# Designing an antibody Fv against an Oligoflexus response regulator

The target is a response regulator from Oligoflexus, possibly a single domain of it: MLDHSAPREVRILLVEDNDVNSRLAARMLTRLGYTVDTVNNGREAIRALQQQAYPIVLMDLHMPEMDGLAATRWILDHPAELIVVPTIIALTANTLPEDRKRCEESGMADFIAKPIGFESLSTVLEKWSRRVN

The starting Fv, numbered sequentially along each chain: VH: EVQLQESGPSLVKPSQTLSLTCSVTGDSITSYAWSWIRKFPGNKLEYMGYISISGRTKYHPSLKSRISITRDTSKNQYYLQLNSVTTEDTATYYCARQSFDYWGQGTSVTVSS VL: DIVLTQSPATLSVTPGDSVSLSCRASQSVVPNIHWYQQKSHESPRLLIKYASILESGIPSRFSGSGSGTDFTLSINSVETEDFGMYFCQQLRRKNFTFGGGTKLEIK

Predicted starting complex, target first:
């Protein structure tokens, strides 16, 4: 068993409009030792980033309103409005090369394929959660 | 087309206050945060501070006691005030939109007796 | 405070050469590095945002790469209009620190 019992210092914002997916992902994150807050749309994500530091944002791309790409573009274009400019990681059902390119062009640092698995979540977050103040 | 233009004195005496204006056209100053940046002789850039969408400010720690950034939304302008200047404040001053995609042309300010 | 160290301080090249400019951060940063060009008597011009995204209107001979603490601006086949100063900037922390710059000059 890997030693992940200690809490991590990195606070994660999870942006997911589906309650079941949100609860499942939040439980996985908590089991990995992260502190996580959840919101269910891009507008609420922006509000949260203005009120608290979130070094990492997990952004669902498949939201019907202000979608994840639009929210990402706003966040990265308004660094002064945020406590910390986050690393944004896409949550996407589509992993084709074209979809990866769309994520990169919007400023997302990485992606996690849906449905979210414990191991893929762990691997990607270990990469990005290393000490960053 | 978003355009920014700095205006103000080119010469200021030591111990006085430097006051600069940034006039913005093509965008509302309440839609973004707006910054002041300066370039010293020798090509060093220093971020001075900003005024946010809500009108809150944040300043570089070395300037915190001397700097003020304000705005007038009816004129679509924002301002830099730098108190108690010395020759070390001689620089080219730029205004910029916070995404740093639009900059003014810069205004050269010399602090000299 | 995040310190950005650019190297080399000066790079002398002939038009047509390909070059790479380095920016190193004192802390691990996410891809929140912008690159700027500044020619004599002009304002800074945004070239690359978020380490690798080319700004609209910038020639495709410019590219950016890197992650963590090490970032690179590359110019493929330098043109005479490319000579000038190049700066990196971090946008992770709100003091938005600039690097000291690299001067690209004609050999």
């Amino acid at each position: 068993m890997l030693d992940h019992s200690a809490p991590r210092e990195v606070r994660i914002l999870l942006v997911e409009d589906n309650d079941v997916n949100s609860r499942l992902a939040a439980r996985m994150l908590t089991r990995l030792g992260y502190t996580v807050d959840t919101v269910n749309n891009g507008r609420e994500a922006i509000r949260a980033l203005q009120q608290q530091a979130y070094p990492i944002v997990l952004m669902d791309l498949h939201m019907p309103e202000m979608d994840g790409l639009a929210a990402t573009r706003w966040i990265l274009d308004h660094p002064a409005e945020l406590i910390v400019v986050p690393t944004i990681i896409a949550l996407t059902a589509n992993t084709l090369p074209e979809d990866r390119k769309r994520c990169e062009e919007s400023g997302m640092a990485d992606f996690i394929a849906k449905p979210i698995g414990f191991e893929s979540l762990s691997t990607v977050l270990e990469k990005w959660s290393r000490r960053v103040n | 087309e978003v355009q920014l233009q700095e205006s103000g004195p080119s010469l200021v005496k030591p111990s006085q206050t430097l006051s600069l204006t940034c006039s913005v056209t093509g965008d509302s100053i309440t839609s973004y945060a707006w910054s002041w940046i300066r370039k010293f002789p020798g090509n060093k850039l220093e971020y001075m501070g900003y005024i946010s969408i809500s009108g809150r400010t944040k300043y570089h720690p070395s300037l915190k006691s001397r700097i003020s950034i304000t705005r007038d939304t009816s004129k679509n302008q924002y301002y830099l005030q730098l108190n108690s200047v010395t020759t070390e404040d001689t620089a080219t001053y730029y205004c910029a939109r916070q995404s740093f995609d639009y900059w003014g042309q810069g205004t050269s300010v010399t602090v000299s007796s | 405070d995040i310190v950005l160290t650019q190297s080399p301080a000066t790079l002398s090249v002939t038009p047509g050469d390909s070059v790479s400019l380095s920016c190193r951060a004192s802390q691990s940063v996410v891809p929140n590095i912008h690159w700027y060009q500044q020619k004599s008597h002009e304002s800074p011009r945004l070239l690359i945002k978020y380490a690798s995204i080319l700004e609209s209107g910038i020639p495709s001979r410019f590219s950016g790469s890197g992650s963590g603490t090490d970032f690179t601006l590359s110019i493929n086949s330098v043109e005479t209009e490319d000579f000038g100063m190049y700066f990196c900037q971090q946008l992770r922390r709100k003091n938005f620190t600039f690097g000291g710059g690299t001067k690209l000059e004609i050999k």

All structures and binding outcomes here are computed predictions, not laboratory measurements.

## VH Tyr52 and Arg98, VL Lys92 and Tyr96

This variant puts tyrosine in place of VH Ser52, arginine in place of VH Gln98, lysine in place of VL Arg92 and tyrosine in place of VL Phe96. Ser52 grazes target Glu81, Gln98 and Phe96 rest against target Pro79 and Ala80, and Arg92 hydrogen-bonds to target Val85 and Thr87.

The combination is predicted to impair binding severely, and the starting design remains the running best. No reliable pose emerges, though crowding around the target's Pro79 loop is a possible cause.

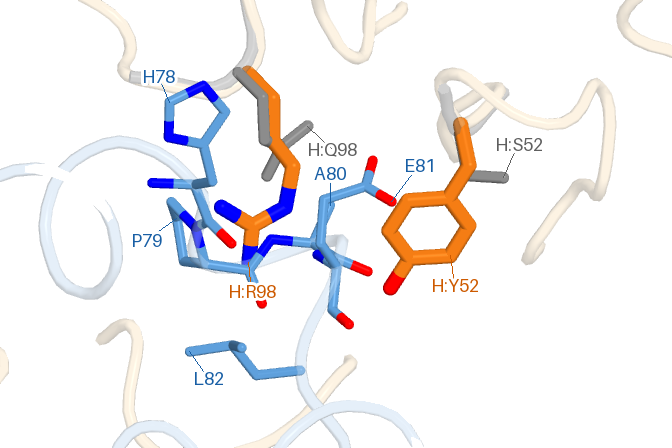
VH Arg98 and Tyr52 overlaid on the earlier pose near target His78 to Leu82, with old side chains gray, new ones orange and target residues blue. Here and below, any dashes link polar atoms that lie close in one sampled model; the description keeps to bonds found in a majority of the models.

## VL Pro28, Leu50, Phe91 and Asn93

VL takes proline in place of Ser28, leucine in place of Tyr50, phenylalanine in place of Leu91 and asparagine in place of Arg93. Tyr50 hydrogen-bonds to target Leu76 and Asp77, Leu91 contacts target Pro79, and the others are peripheral.

The variant is inferior by the score and is dropped. Its placement is uncertain, but a leucine side chain cannot supply tyrosine's hydrogen bonds.

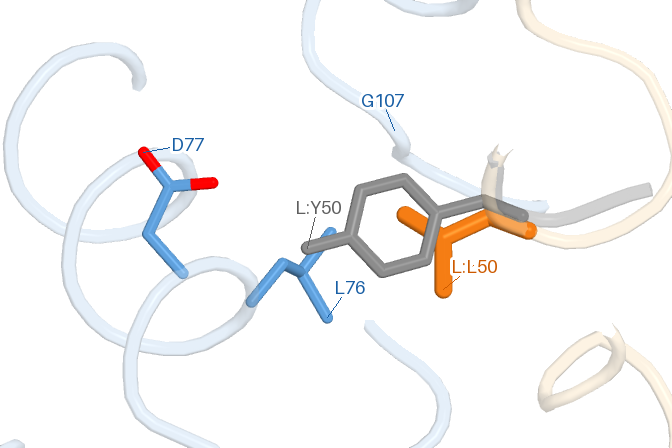
VL Leu50 overlaid on the earlier pose beside target Leu76, Asp77 and Gly107.

## VH Arg32 and Tyr53, VL Ala50 and Gln93

Here VH has arginine in place of Tyr32 and tyrosine in place of Ile53, which contact target His78 and Glu81 respectively. VL has alanine in place of the hydrogen-bonding Tyr50 and glutamine in place of Arg93.

This is computed to be highly unfavorable and is discarded. Losing aromatic contacts on both chains may explain why the model cannot settle on a pose.

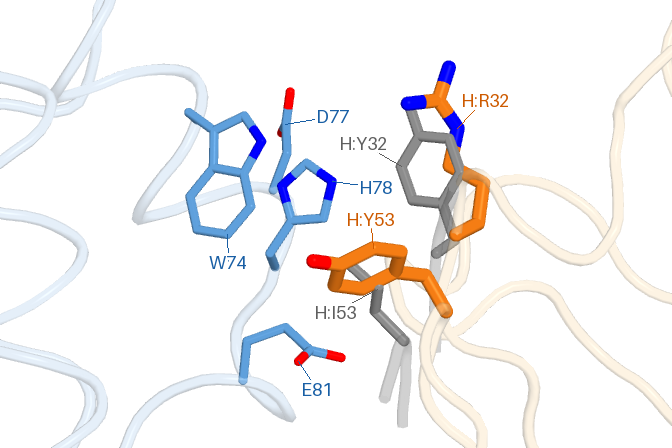
VH Tyr53 and Arg32 overlaid on the earlier pose near target Trp74, Asp77, His78 and Glu81.

## VL Arg28, Phe50, Lys92 and Asn93

VL receives arginine in place of Ser28, phenylalanine in place of Tyr50, lysine in place of Arg92 and asparagine in place of Arg93. Ser28 brushes target Arg131, while Tyr50 and Arg92 hydrogen-bond to the target backbone.

The variant is far inferior by the score, so the starting design stays. With no dependable pose, both the missing tyrosine hydroxyl and a positive charge near Arg131 are only suspects.

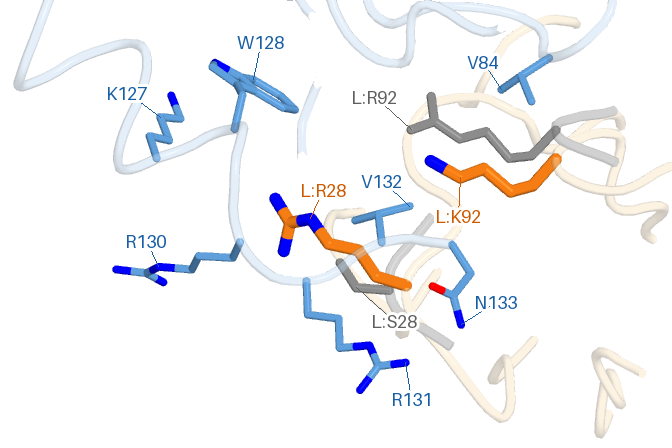
VL Lys92 and Arg28 overlaid on the earlier pose near target Val84 and Lys127 to Asn133.

## VH Leu31, VL Gln30, Leu53 and Gln93

The substitutions are leucine in place of VH Ser31 and, in VL, glutamine in place of Val30, leucine in place of Ile53 and glutamine in place of Arg93. Ile53 lies against target Glu105, and the rest make only glancing contact.

The set is predicted to impair binding sharply and is left behind. The pose is unresolved, and the modest original contacts don't explain the loss.

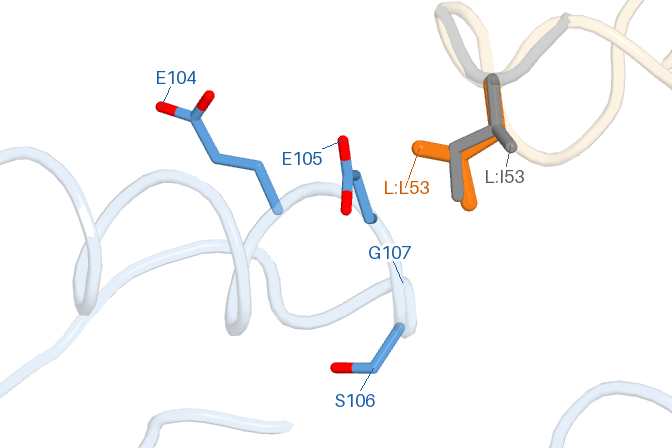
VL Leu53 overlaid on the earlier pose beside target Glu104 to Gly107.

## VH Met50, VL Leu30, Leu93 and Ile96

This variant has methionine in place of VH Tyr50 and, in VL, leucine in place of Val30, leucine in place of Arg93 and isoleucine in place of Phe96. Both aromatic rings sit against target Ala80, and the tyrosine hydrogen-bonds to its backbone.

The result is computed to be strongly unfavorable, leaving the running best unchanged. No trustworthy pose is found, perhaps because Ala80 loses both rings.

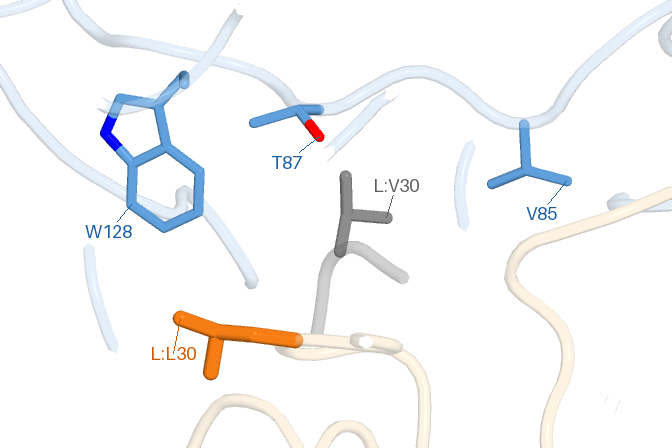
VL Leu30 with target Val85, Thr87 and Trp128.

## VH His32

Histidine goes in place of VH Tyr32, which leans on target His78.

The score is essentially level, and the tyrosine stays. The smaller ring only skims His78, while VL Arg92 gains contacts with target Pro55 and Val132, which may compensate.

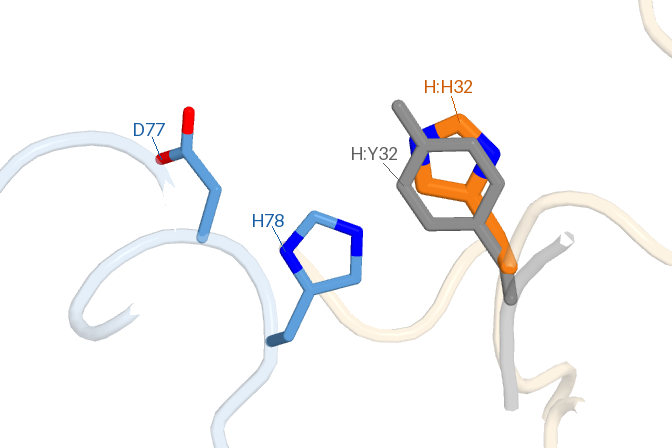
VH His32 beside target Asp77 and His78.

## VH Asp98

This variant carries aspartate in place of VH Gln98, the CDR-H3 residue against target Pro79 and Ala80.

It is predicted to improve binding greatly and becomes the running best. Asp98 keeps those contacts, adds target His78 and hydrogen-bonds to the Ala80 backbone. VL Asn32 also gains a hydrogen bond to the target Val85 backbone. The shorter side chain probably fits the loop better, enough to outweigh the like charge of nearby target Glu81.

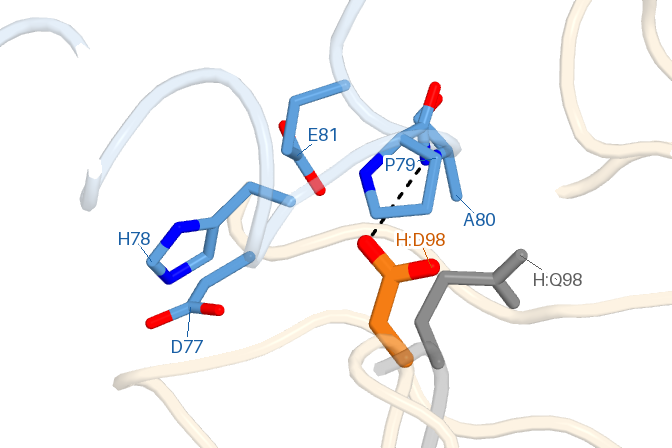
VH Asp98 beside target Asp77 to Glu81.

## VH Tyr98 and Asn99, VL Ile91 and Phe92

VH takes tyrosine in place of Asp98 and asparagine in place of Ser99, while VL takes isoleucine in place of Leu91 and phenylalanine in place of Arg92. The first three line the target's Asp77 to Ala80 stretch, and Arg92 hydrogen-bonds to target Val85.

By the score this is far inferior, so the Asp98 design stands. The pose is uncertain, but a bulky ring plausibly cannot fit where aspartate does.

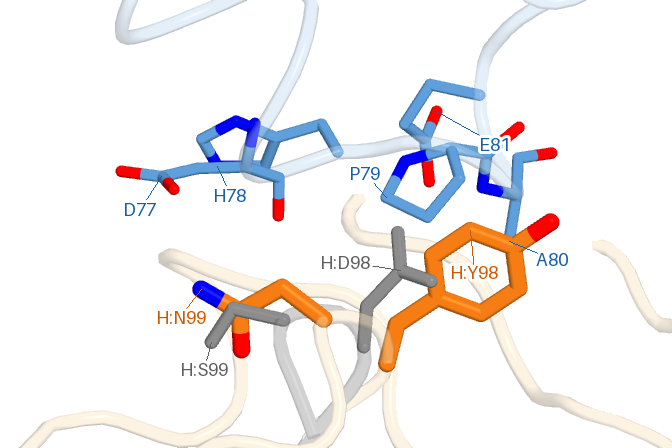
VH Tyr98 and Asn99 overlaid on the earlier pose near target Asp77 to Glu81.

## VH Gly99, VL Ile31, Leu53 and Leu55

Glycine goes in place of VH Ser99, which contacts target Asp77. VL gets isoleucine in place of Pro31, leucine in place of Ile53 and leucine in place of Glu55. Pro31 grazes target Thr87, Ile53 now meets target Gly107, and Glu55 has no stable contact.

The variant is superior by the score, and all four substitutions enter the running best. Ile31 rests on target Trp128, Leu53 reaches target Glu105, Gly99 makes only light contact and Leu55 makes no lasting one. VL Lys49 gains a salt bridge to Asp77, and VL Val30 meets target Val132. The hydrophobic contacts and salt bridge probably help, though no substitution can be credited alone.

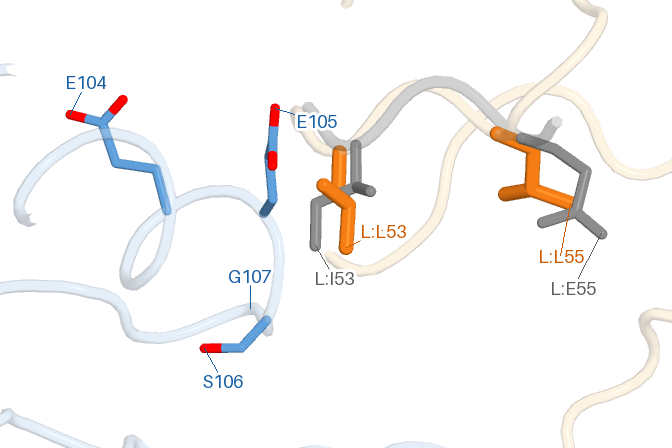
VL Leu53 and Leu55 with target Glu104 to Gly107.

## VL Met32

Next is methionine in place of VL Asn32, which hydrogen-bonds to the target Val85 backbone.

Predicted binding hardly moves, and asparagine is retained. Methionine lies against target Val85 and Pro86, apparently trading a hydrogen bond for nonpolar contact of similar value.

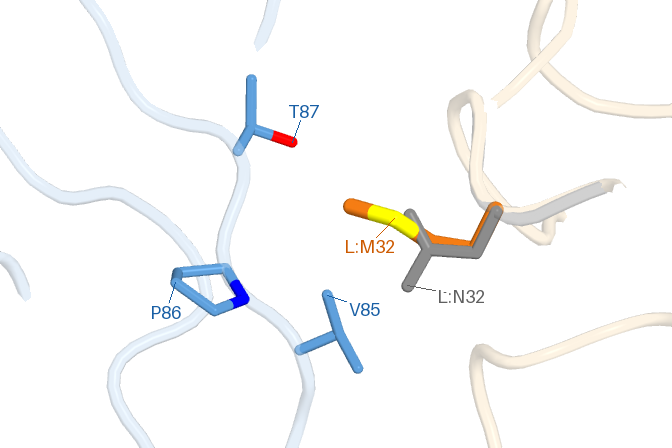
VL Met32 beside target Val85, Pro86 and Thr87.

## VL Lys50

This variant puts lysine in place of VL Tyr50, which contacts target Leu76 and Val85 and hydrogen-bonds to the Leu76 backbone.

The substitution is computed to be very unfavorable and is rejected. Lysine still touches Leu76 but loses the hydrogen bond and Val85. The site seems to want both ring and hydroxyl, consistent with the earlier leucine, alanine and phenylalanine combinations.

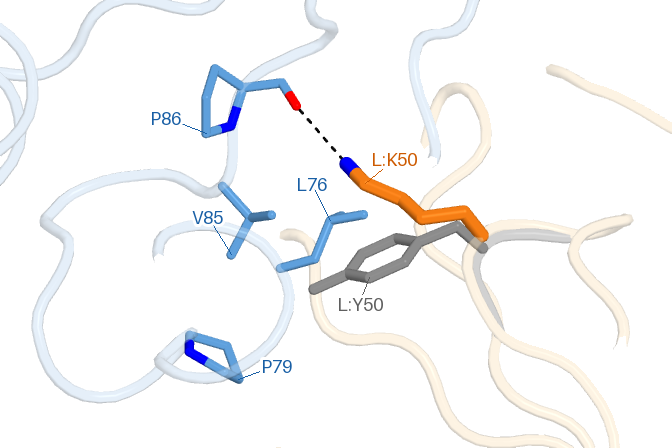
VL Lys50 among target Leu76, Pro79, Val85 and Pro86.

## VL Leu30, Thr31, Ala32 and Tyr92

VL has leucine in place of Val30, threonine in place of Ile31, alanine in place of Asn32 and tyrosine in place of Arg92. The first two contact target Trp128, and the others hydrogen-bond to target Val85.

The variant scores about evenly with the running best and is not adopted. Leu30 exchanges Trp128 for target Pro55, Thr31 keeps Trp128, and Ala32 loses its hydrogen bond. Tyr92 bonds to Val85 through its own backbone, which may explain the tolerance there.

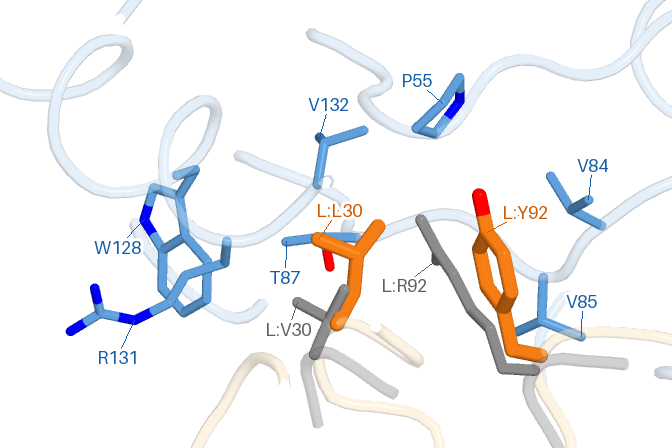
VL Leu30 and Tyr92 near target Pro55, Val84, Val85, Trp128 and Val132.

## VH Asn100

Asparagine goes in place of VH Phe100, which only brushes target Pro79.

The change is computed to be neutral and is not kept. Asn100 makes no persistent target contact, suggesting the ring contributes little directly.

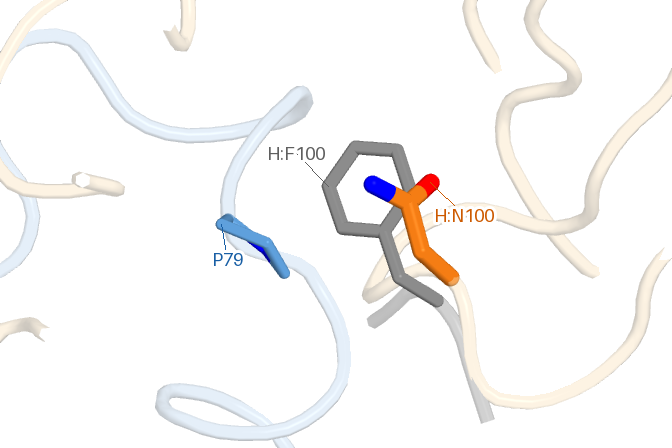
VH Asn100 with target Pro79.

## VH Trp50 and Asn98, VL Gly28 and Leu31

VH takes tryptophan in place of Tyr50 and asparagine in place of Asp98, both hydrogen-bonded to target Ala80. VL takes glycine in place of Ser28, now bonded to the target Arg131 backbone, and leucine in place of Ile31, on target Trp128.

The variant is predicted to impair binding and is set aside. Asn98 preserves aspartate's contacts without the like charge, and Leu31 keeps Trp128. Trp50 and Gly28 lose their hydrogen bonds, a likelier explanation, though neither is tested alone.

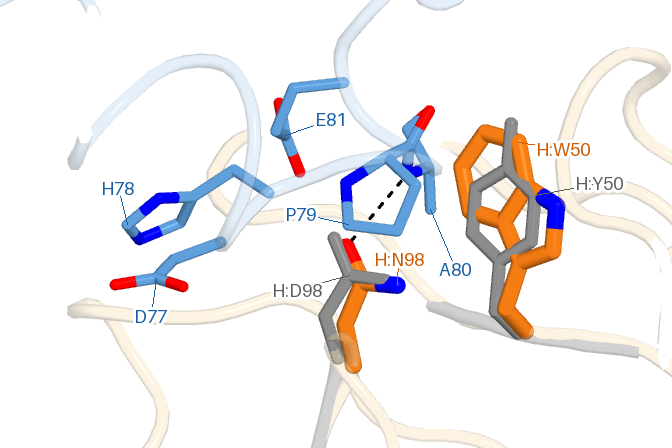
VH Asn98 and Trp50 beside target Asp77 to Glu81.

## What this target wants

The overall best carries VH Asp98 and Gly99 with VL Ile31, Leu53 and Leu55. It is far superior to the start by the score, with a confidently predicted interface.

Its sequence: VH: EVQLQESGPSLVKPSQTLSLTCSVTGDSITSYAWSWIRKFPGNKLEYMGYISISGRTKYHPSLKSRISITRDTSKNQYYLQLNSVTTEDTATYYCARDGFDYWGQGTSVTVSS VL: DIVLTQSPATLSVTPGDSVSLSCRASQSVVINIHWYQQKSHESPRLLIKYASLLLSGIPSRFSGSGSGTDFTLSINSVETEDFGMYFCQQLRRKNFTFGGGTKLEIK

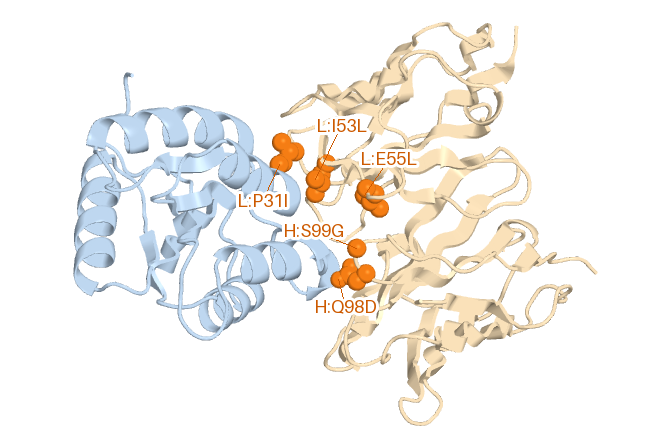
The final complex, with the target pale blue, the binder pale orange and side chains that differ from the start as orange spheres.

The predictions favor hydrogen bonds to the target's backbone from Leu76 to Val85. The clearest preferences are a short polar side chain at VH 98, ideally aspartate, and tyrosine at VL 50. VH Tyr50, VL Leu91 and VL Phe96 surround target Pro79 and Ala80, and VL Lys94 bonds to that loop's backbone. The favored design adds aliphatic VL 30 and 31 against target Trp128, and VL Lys49 opposite target Asp77.

VH 32, VH 100 and VL 32 tolerate the substitutions tried alone, and VL 92 accepts tyrosine in combination. The predictions argue against lysine at VL 50 and, less directly, against bulk at VH 98 or removing the rings around Ala80.